# Tuning an antibody against a Microviridae protein

The starting design is an antibody Fv that sits across a helix and neighbouring strands of a Microviridae nonstructural protein.

Target: MITPMFCVYDITANLFGAPFLATNAPVAIRQFQQELTNEQVSGPMQTHPQDFKLFEVAVFNNEHGRILPHDQPLFLYQGSAKN

Starting design: VH: EVQLQQSGPELVKPGASVKMSCKASGYDTFLVLMHWVKQKPGQGLEWIGYIQLDKGGTKYNEKFKGKATLTSDKSSSTAYMELSSLTSEDSAVYYCARDNAFDYWGQGTLVTVSA VL: DIVMTQSPATLSVTPGDRVSLSCRASQSIEYYLHWYRQKSHESPRLLIKYAEVLESGIPSRFSGSGSGSDFTLSINSVEPEDVGVYYCQNSYSYPYTFGSGTKLEIK

Backbone model:
Amino acid sequence: MITPMFCVYDITANLFGAPFLATNAPVAIRQFQQELTNEQVSGPMQTHPQDFKLFEVAVFNNEHGRILPHDQPLFLYQGSAKN
Amino acid sequence: EVQLQQSGPELVKPGASVKMSCKASGYDTFLVLMHWVKQKPGQGLEWIGYIQLDKGGTKYNEKFKGKATLTSDKSSSTAYMELSSLTSEDSAVYYCARDNAFDYWGQGTLVTVSA
Amino acid sequence: DIVMTQSPATLSVTPGDRVSLSCRASQSIEYYLHWYRQKSHESPRLLIKYAEVLESGIPSRFSGSGSGSDFTLSINSVEPEDVGVYYCQNSYSYPYTFGSGTKLEIK
């Protein structure tokens, strides 16, 4: 089974966060949108959502234990500034 | 505000070349792919290829290898496409579009190849 | 190359109608399917990305569904401004390919 792997990129820090798995890109996008609007947290993603991008960086093959990186990280979604 | 501004229309003769531009503004260009798309009058859309704005890496549709050449200027956030050995089949509107889901498009550059 | 087949070629509707546009890929493209609308003399505009994700600024009357090789764009109450040609696009593999389009007209 092939499962996509994602990272959140912090534009200000110029760093990718730790990779994580999700069922597919639409699921990862919805989870990322929910985190950006999470009212229980006041971290940088919630206060400056425009500084964060979601990328799909690889796939994970669980039959062979292999991570297969994409040729280029695939841009999925960027946060928008809050009003 | 994200904007893609393309160069103006071109009227050119068969056998000539044309170079058009697509200037990106209003966003970070790190890992941004700029795609190029052809649309002949009254016809659908055809993907030409992309260039990575920050590093200059390219990928081409095999159909356009030898026809299109993609370059970029990182300092001005501008992508360029050159079409060579023009024929009437190259008469079309050429769009630039951002990233892999084409969330922003330029206004298009009309190229007319006329003897 | 992955062939994207759209149907119908033309759809004539009355404002307020619910409509569905079909897009079929020649092989599975999973969720890497995007929908655009192109109005006369304009650039295409992204409506739905990754099969079902509504693009920011697009009215909620638009929705996308499907996965694998069969996809649907739905408009639950068509408005006059929705006139245009609708394209689906594969981003699963290179070359990226577009469907031939569905023209939406108002009767």
């Amino acid at each position: 089974m092939i499962t996509p792997m994602f990272c959140v990129y912090d534009i200000t820090a110029n760093l990718f966060g730790a990779p994580f798995l999700a069922t597919n890109a639409p699921v990862a996008i919805r989870q990322f949108q929910q985190e950006l609007t999470n009212e229980q947290v006041s971290g940088p993603m919630q206060t400056h959502p425009q500084d964060f991008k979601l990328f799909e960086v690889a796939v994970f093959n669980n039959e062979h234990g292999r991570i297969l990186p994409h040729d280029q990280p695939l841009f999925l979604y960027q946060g928008s500034a809050k009003n | 505000e994200v904007q893609l501004q393309q160069s103006g229309p071109e009227l050119v003769k068969p056998g000539a070349s044309v170079k058009m531009s697509c200037k990106a503004s209003g966003y970070d260009t790190f890992l941004v792919l700029m795609h190029w798309v052809k649309q002949k009058p009254g016809q659908g859309l055809e993907w030409i290829g992309y260039i990575q704005l920050d590093k200059g890496g390219t990928k081409y549709n095999e159909k356009f290898k030898g026809k299109a050449t993609l370059t970029s200027d990182k300092s001005s956030s501008t992508a360029y496409m050159e079409l060579s050995s023009l024929t009437s089949e190259d008469s079309a509107v050429y769009y630039c579009a951002r990233d892999n889901a084409f969330d922003y498009w330029g206004q298009g550059t009309l190229v007319t190849v006329s003897a | 190359d992955i062939v994207m087949t759209q149907s119908p070629a033309t759809l004539s509707v009355t404002p307020g109608d619910r409509v569905s546009l079909s897009c079929r890929a020649s092989q599975s493209i999973e969720y890497y399917l995007h929908w655009y609308r192109q109005k006369s003399h304009e650039s295409p505009r992204l409506l739905i990305k990754y099969a079902e994700v509504l693009e920011s600024g697009i009215p909620s009357r638009f929705s996308g569904s499907g996965s694998g090789s069969d996809f649907t764009l739905s408009i639950n109450s068509v408005e006059p401004e929705d006139v245009g040609v609708y394209y689906c696009q594969n981003s699963y593999s290179y070359p990226y390919t577009f469907g031939s389009g569905t023209k939406l007209e108002i009767k």

Antibody residues carry H: or L:, numbered sequentially along each chain; unprefixed residues are the target's. The heavy chain lies against Tyr9, Phe16, Phe55 and Phe75, while the light chain covers the helix around Pro26 and reaches Glu56 and Leu76. All structures, and all verdicts on binding, come from computation rather than experiment.

## H:Phe30Leu/H:Asn100Leu/L:Tyr32Gly

H:Phe30 rests on Tyr9 and Phe16, H:Asn100 hydrogen-bonds to the Phe75 backbone, and L:Tyr32 to Glu56. Is this candidate predicted to bind more strongly than the start?

No, far more weakly, with no reliable pose. Losing an aromatic ring and two hydrogen-bonding side chains together may be too much.

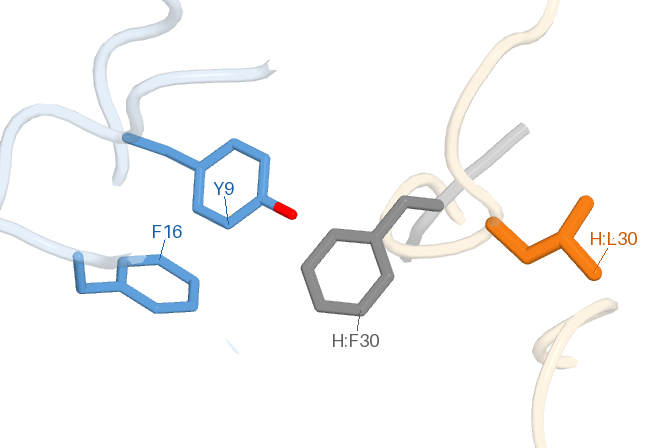
H:Phe30Leu beside Tyr9 and Phe16, with the old side chain gray, the new one orange and target residues blue. The close-ups each come from a single predicted structure, whose polar contacts are dashed; the text follows the consensus of the predictions, so the two can differ.

## H:Leu31Ile/H:Tyr50Leu/L:Tyr50His

H:Leu31 nestles against Phe16, Phe55 and Pro73, and H:Tyr50 grazes Gln72. L:Tyr50 contacts Ile29 and Leu76 and hydrogen-bonds to the Phe75 backbone. What is the predicted consequence for binding?

It is greatly reduced, and the placement becomes uncertain. Isoleucine's earlier branch and histidine's shorter reach could each spoil a close fit.

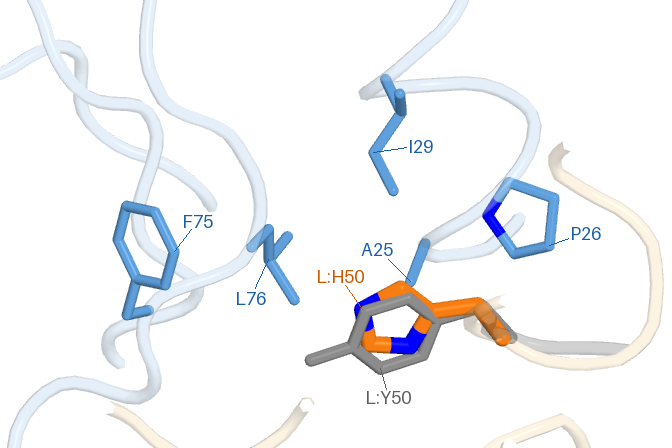
L:Tyr50His among Ala25, Pro26, Ile29, Phe75 and Leu76.

## L:Lys49Val/L:Glu52Tyr

Framework residue L:Lys49 hydrogen-bonds to the Leu76 backbone, while L:Glu52 lies on Pro26 and forms a salt bridge with Arg30. What are these mutations likely to do?

They are predicted to diminish binding sharply, and no convincing complex emerges. Leaving Arg30 without its acidic partner is one possible cause.

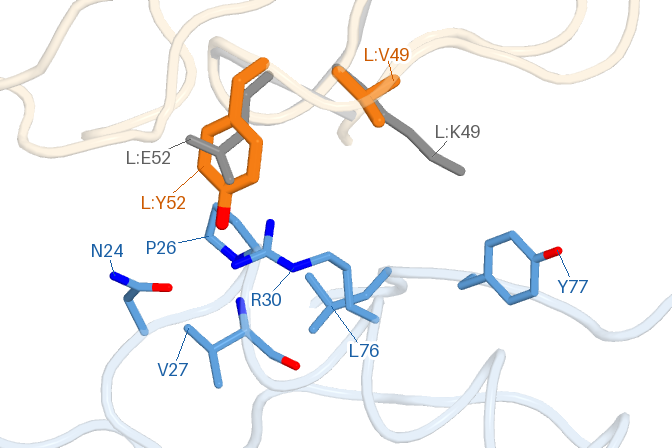
L:Glu52Tyr/L:Lys49Val laid onto the earlier pose, near Pro26, Arg30, Leu76 and Tyr77.

## H:Leu31Ile/L:Tyr31Arg/L:Tyr50Arg

H:Leu31 sits in its hydrophobic patch, L:Tyr31 covers Asn24 and Pro26, and L:Tyr50 bridges helix and strand. Does predicted affinity stay intact?

No, it drops steeply, with no dependable pose. Two arginines may fit poorly on this largely nonpolar surface near the positive Arg30.

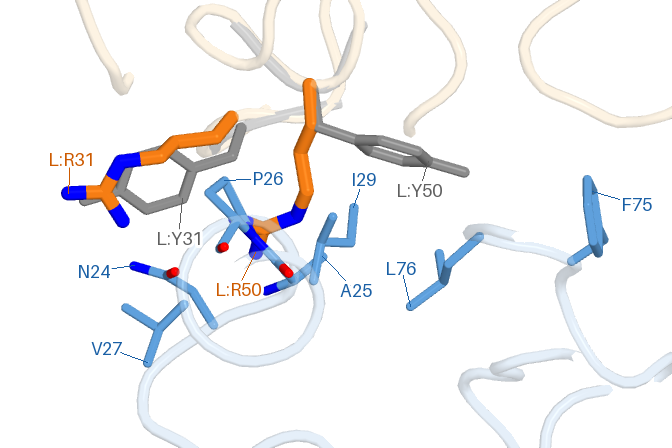
L:Tyr50Arg/L:Tyr31Arg laid onto the earlier pose, near Asn24, Pro26, Ile29, Phe75 and Leu76.

## H:Tyr50Thr/H:Gln52Leu/H:Asp99Glu

H:Tyr50 and H:Gln52 only brush Gln72, and H:Asp99 leans on Phe75. Is this candidate a stronger binder in the model?

Yes, and it becomes the current lead. H:Thr50 makes no lasting contact, H:Leu52 still brushes Gln72, and H:Glu99 stays on Phe75. The longer glutamate may sit more comfortably, but the contacts do not explain the gain.

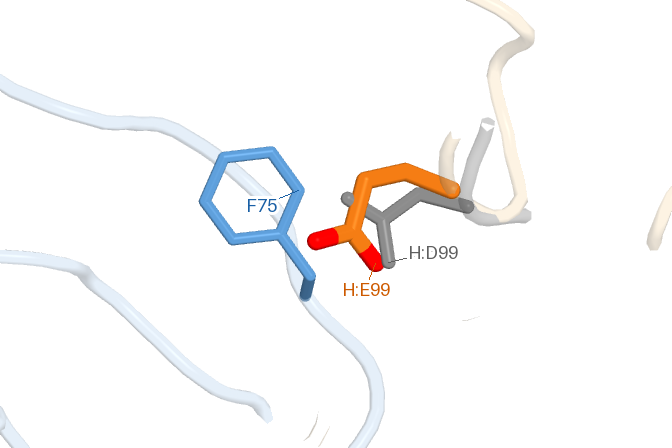
H:Asp99Glu beside Phe75.

## H:Phe30Trp/L:Tyr50Arg/L:Glu52Asp

H:Phe30 contacts Tyr9 and Phe16, L:Tyr50 contacts Ile29, Phe75 and Leu76, and L:Glu52 reaches Pro26 and Arg30. How does modelled binding respond?

It falls far below the current lead's, without a trustworthy pose. L:Tyr50Arg is again a suspect, though tryptophan's bulk or aspartate's shortness could contribute.

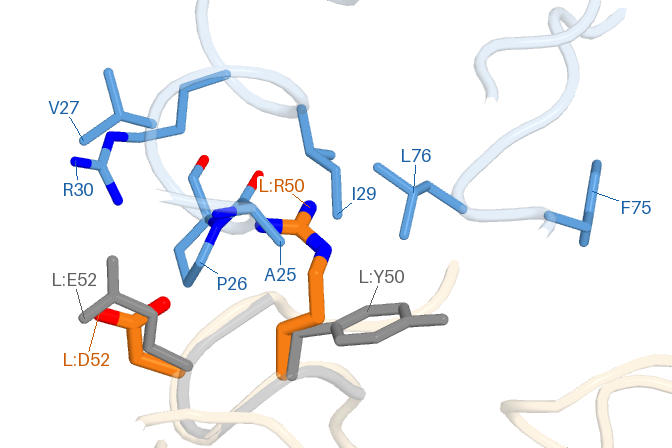
L:Tyr50Arg/L:Glu52Asp laid onto the earlier pose, near Pro26, Ile29, Arg30, Phe75 and Leu76.

## H:Phe30Leu/H:Asp103Thr/L:Tyr50Leu

H:Asp103 skims Phe75, while H:Phe30 and L:Tyr50 press their rings against the Phe16 patch and the Ile29 patch, respectively. What is likely to happen?

Predicted binding is much diminished, and the model cannot settle on a placement. Leucine keeps hydrophobic character, but offers neither a flat ring nor tyrosine's hydroxyl.

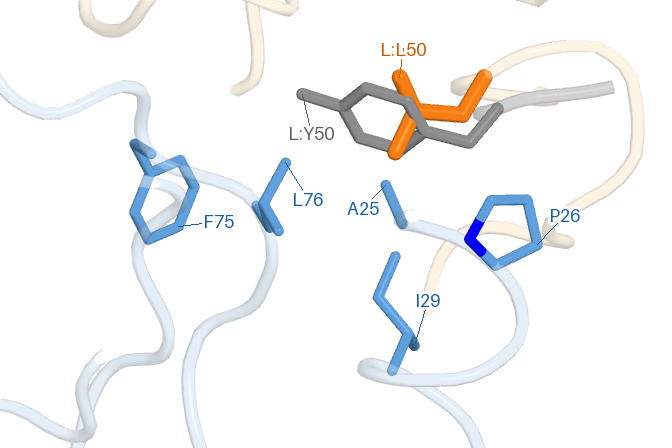
L:Tyr50Leu among Ala25, Pro26, Ile29, Phe75 and Leu76.

## H:Phe30Ile/L:Tyr50Leu

Here only those two rings change, one resting on Tyr9 and Phe16, the other on Ile29 and Leu76. Is computed affinity preserved?

No, it plunges, and the pose is again unclear. At least one of these residues apparently supplies more than hydrophobicity, although changing both conceals which.

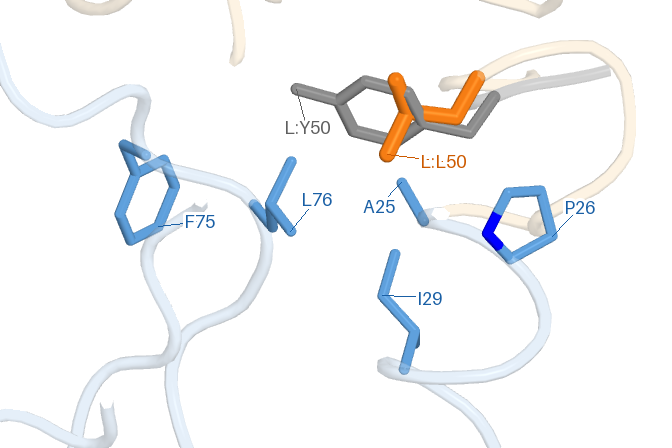
L:Tyr50Leu with Ala25, Pro26, Ile29, Phe75 and Leu76.

## L:Tyr31Asp/L:Tyr32Lys

L:Tyr31 lies over Asn24 and Pro26, and L:Tyr32 hydrogen-bonds to Glu56. Is the charged pair predicted to bind more strongly than the current lead?

Yes, and both mutations carry forward. L:Asp31 keeps the Pro26 contact and hydrogen-bonds to the Ala25 backbone. L:Lys32 forms a salt bridge with Glu56 and lies against Leu74. Both charges seem well placed: the exposed backbone NH groups at the start of a helix suit aspartate, and Glu56 suits lysine.

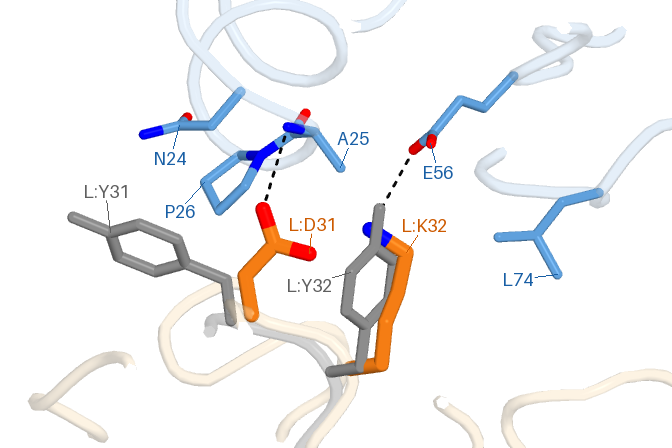
L:Tyr31Asp/L:Tyr32Lys near Asn24, Ala25, Pro26, Glu56 and Leu74.

## L:Asp31Tyr/L:Lys32Tyr/L:Glu52Asp

L:Asp31 engages Ala25 and Pro26, L:Lys32 engages Glu56 and Leu74, and L:Glu52 spans Pro26 and Arg30. What follows for predicted binding?

It is greatly reduced. The tyrosines return to their former partners, giving up the Ala25 bond, the Glu56 salt bridge and the Leu74 contact. L:Asp52 still pairs with Arg30 but leaves Pro26. This loss exceeds the earlier gain, suggesting that glutamate's length matters too.

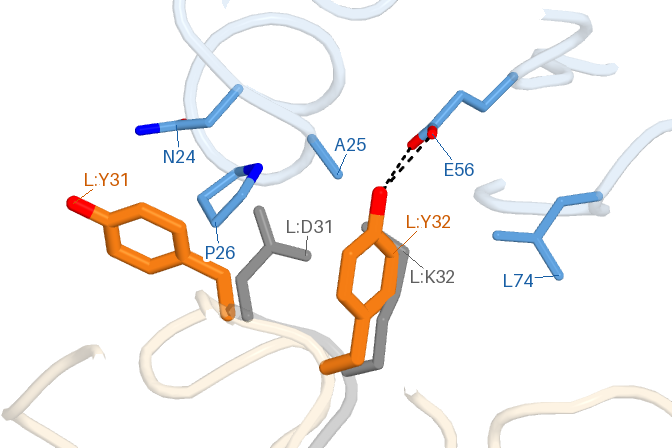
L:Asp31Tyr/L:Lys32Tyr near Asn24, Ala25, Pro26, Glu56 and Leu74.

## H:Ala101Ser/L:Lys49Phe/L:Tyr92Lys

L:Lys49 hydrogen-bonds to the Leu76 backbone; H:Ala101 and L:Tyr92 have no persistent target contact. What is this combination likely to do?

It is predicted to enhance binding, and becomes the current lead. L:Phe49 trades the hydrogen bond for packing against Ile29 and Tyr77, while H:Ser101 and L:Lys92 remain uninvolved. L:Tyr50 adds contact with Ala25, and H:Asn100 recovers the Phe75 backbone bond seen at the start. The ring plausibly fills space that lysine, or the valine tried earlier, could not, though its effect is not isolated.

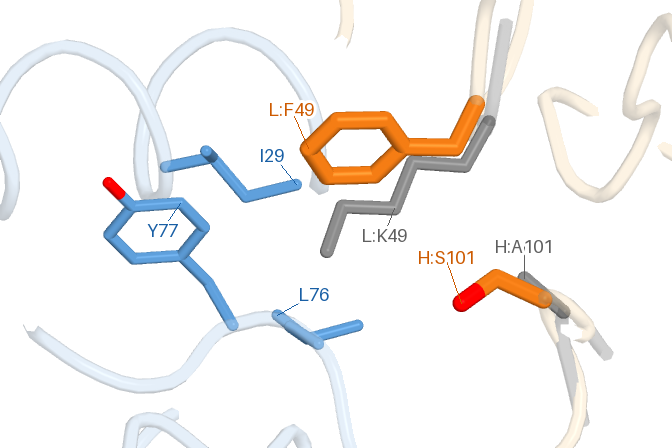
L:Lys49Phe/H:Ala101Ser, with Ile29, Leu76 and Tyr77.

## H:Arg98Lys/H:Asn100Met/H:Phe102Met

H:Arg98 brushes Phe75 and Gln78, H:Asn100 touches Leu74 and bonds to the Phe75 backbone, and H:Phe102 has no regular target partner. Does predicted affinity hold?

No, it drops. H:Met100 keeps Leu74 but loses the hydrogen bond, and H:Lys98 and H:Met102 make no stable contact. L:Lys32 also loses Leu74, while H:Asp28 gains packing and a backbone bond with Lys53. Methionine may disturb the fit around Leu74.

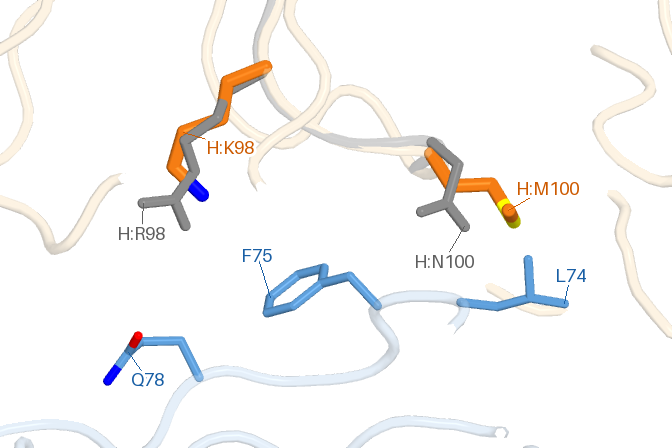
H:Asn100Met/H:Arg98Lys near Leu74, Phe75 and Gln78.

## H:Leu33Gln/H:Lys55Thr/H:Phe102Met

H:Leu33 grazes Gln72, and neither H:Lys55 nor H:Phe102 consistently meets the target. Is this candidate predicted to be stronger?

No, it is about equivalent, so the current lead stays. None of the new side chains holds a target contact, which probably explains the tolerance.

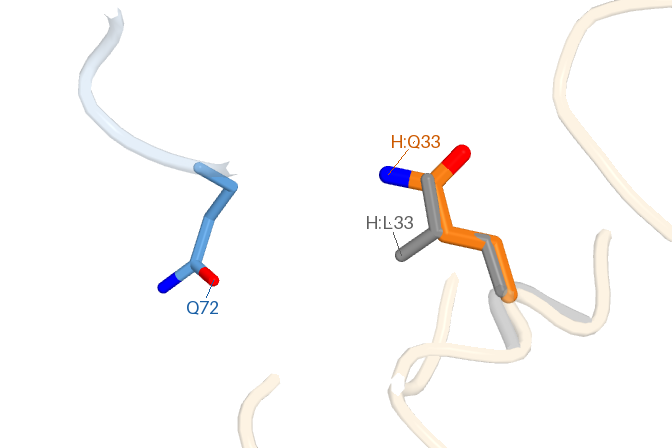
H:Leu33Gln beside Gln72.

## H:Leu33Gln/H:Arg98Lys/L:Tyr96Leu

H:Leu33 skims Gln72, H:Arg98 skims Phe75 and Gln78, and L:Tyr96 has no lasting target contact. What does the model make of binding now?

It is essentially unaltered, and the current lead is kept. No replacement steadily engages the target. H:Asn100 loses its Phe75 bond while H:Asp28 gains a backbone bond to Lys53, so the Phe75 bond alone seems not to be decisive.

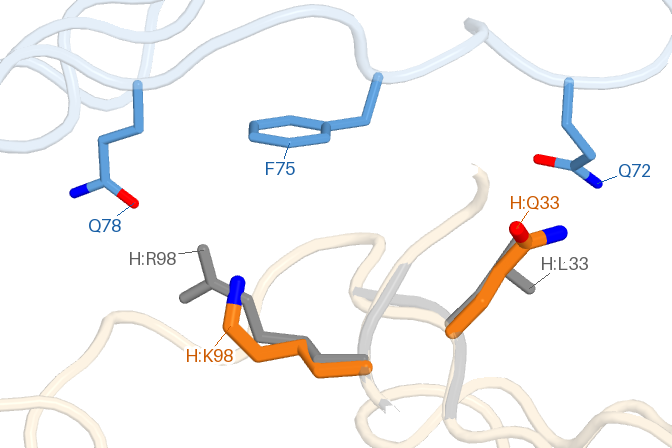
H:Arg98Lys/H:Leu33Gln near Gln72, Phe75 and Gln78.

## H:Leu33Gln/H:Asn100Met/L:Ile29Val

H:Leu33 lightly meets Gln72, H:Asn100 contacts Leu74 and the Phe75 backbone, and L:Ile29 has no regular target partner. What is the likely effect?

Predicted binding diminishes. H:Gln33 and L:Val29 hold no contact, H:Met100 touches only Leu74, and L:Lys32 again loses that residue. Because H:Leu33Gln is tolerated elsewhere, the evidence points toward H:Asn100Met, perhaps through crowding as well as the missing bond.

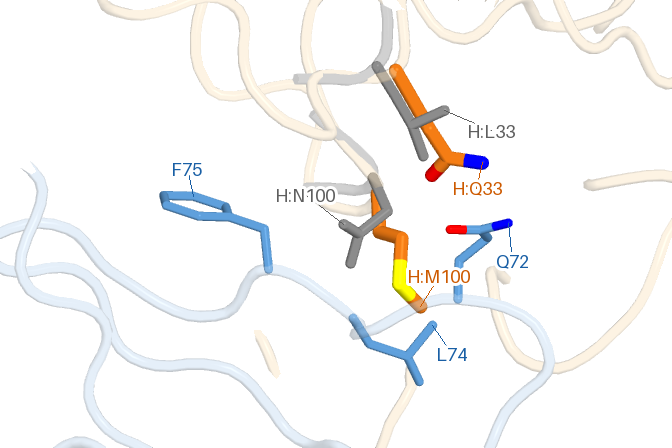
H:Asn100Met/H:Leu33Gln near Gln72, Leu74 and Phe75.

## The resulting design

The best design combines H:Tyr50Thr/H:Gln52Leu/H:Asp99Glu, L:Tyr31Asp/L:Tyr32Lys and H:Ala101Ser/L:Lys49Phe/L:Tyr92Lys. It is predicted to bind far better than the start, with a confidently modelled interface.

Final design: VH: EVQLQQSGPELVKPGASVKMSCKASGYDTFLVLMHWVKQKPGQGLEWIGTILLDKGGTKYNEKFKGKATLTSDKSSSTAYMELSSLTSEDSAVYYCARENSFDYWGQGTLVTVSA VL: DIVMTQSPATLSVTPGDRVSLSCRASQSIEDKLHWYRQKSHESPRLLIFYAEVLESGIPSRFSGSGSGSDFTLSINSVEPEDVGVYYCQNSKSYPYTFGSGTKLEIK

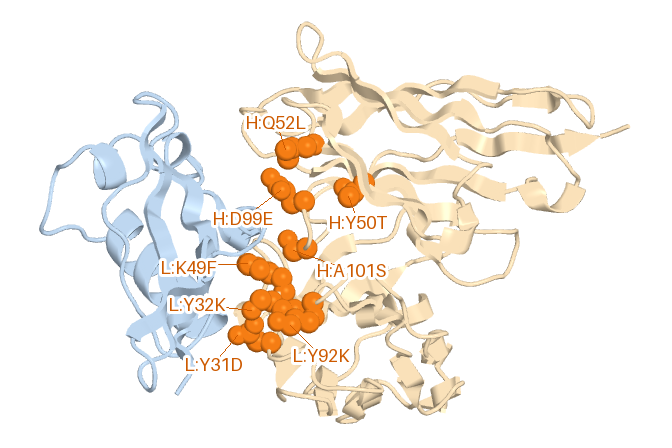
The final complex, with the target pale blue, the binder pale orange and side chains differing from the start as orange spheres.

## What this target wants

The predictions favor keeping H:Phe30 and H:Leu31 on the hydrophobic patch around Phe16, and L:Tyr50 between the helix and the Phe75 backbone, with a second ring, L:Phe49, against Ile29 and Tyr77. Every candidate replacing H:Phe30, H:Leu31 or L:Tyr50 fares far worse, though always alongside other mutations.

Polar side chains do best with specific partners: L:Asp31 at the start of the helix, L:Lys32 at Glu56, the longer acid L:Glu52 at Arg30, and a compact amide, H:Asn100, beside Leu74 and Phe75. The H:Asp28 salt bridge to Lys53 and L:Val53's packing on the helix persist, but neither residue is varied.

Peripheral positions such as H:33, H:55, H:98, H:102 and L:96 tolerate the mutations tried. The predictions argue against swapping the central rings for aliphatic or charged side chains, shortening or neutralizing L:Glu52, and putting a longer nonpolar side chain at H:100.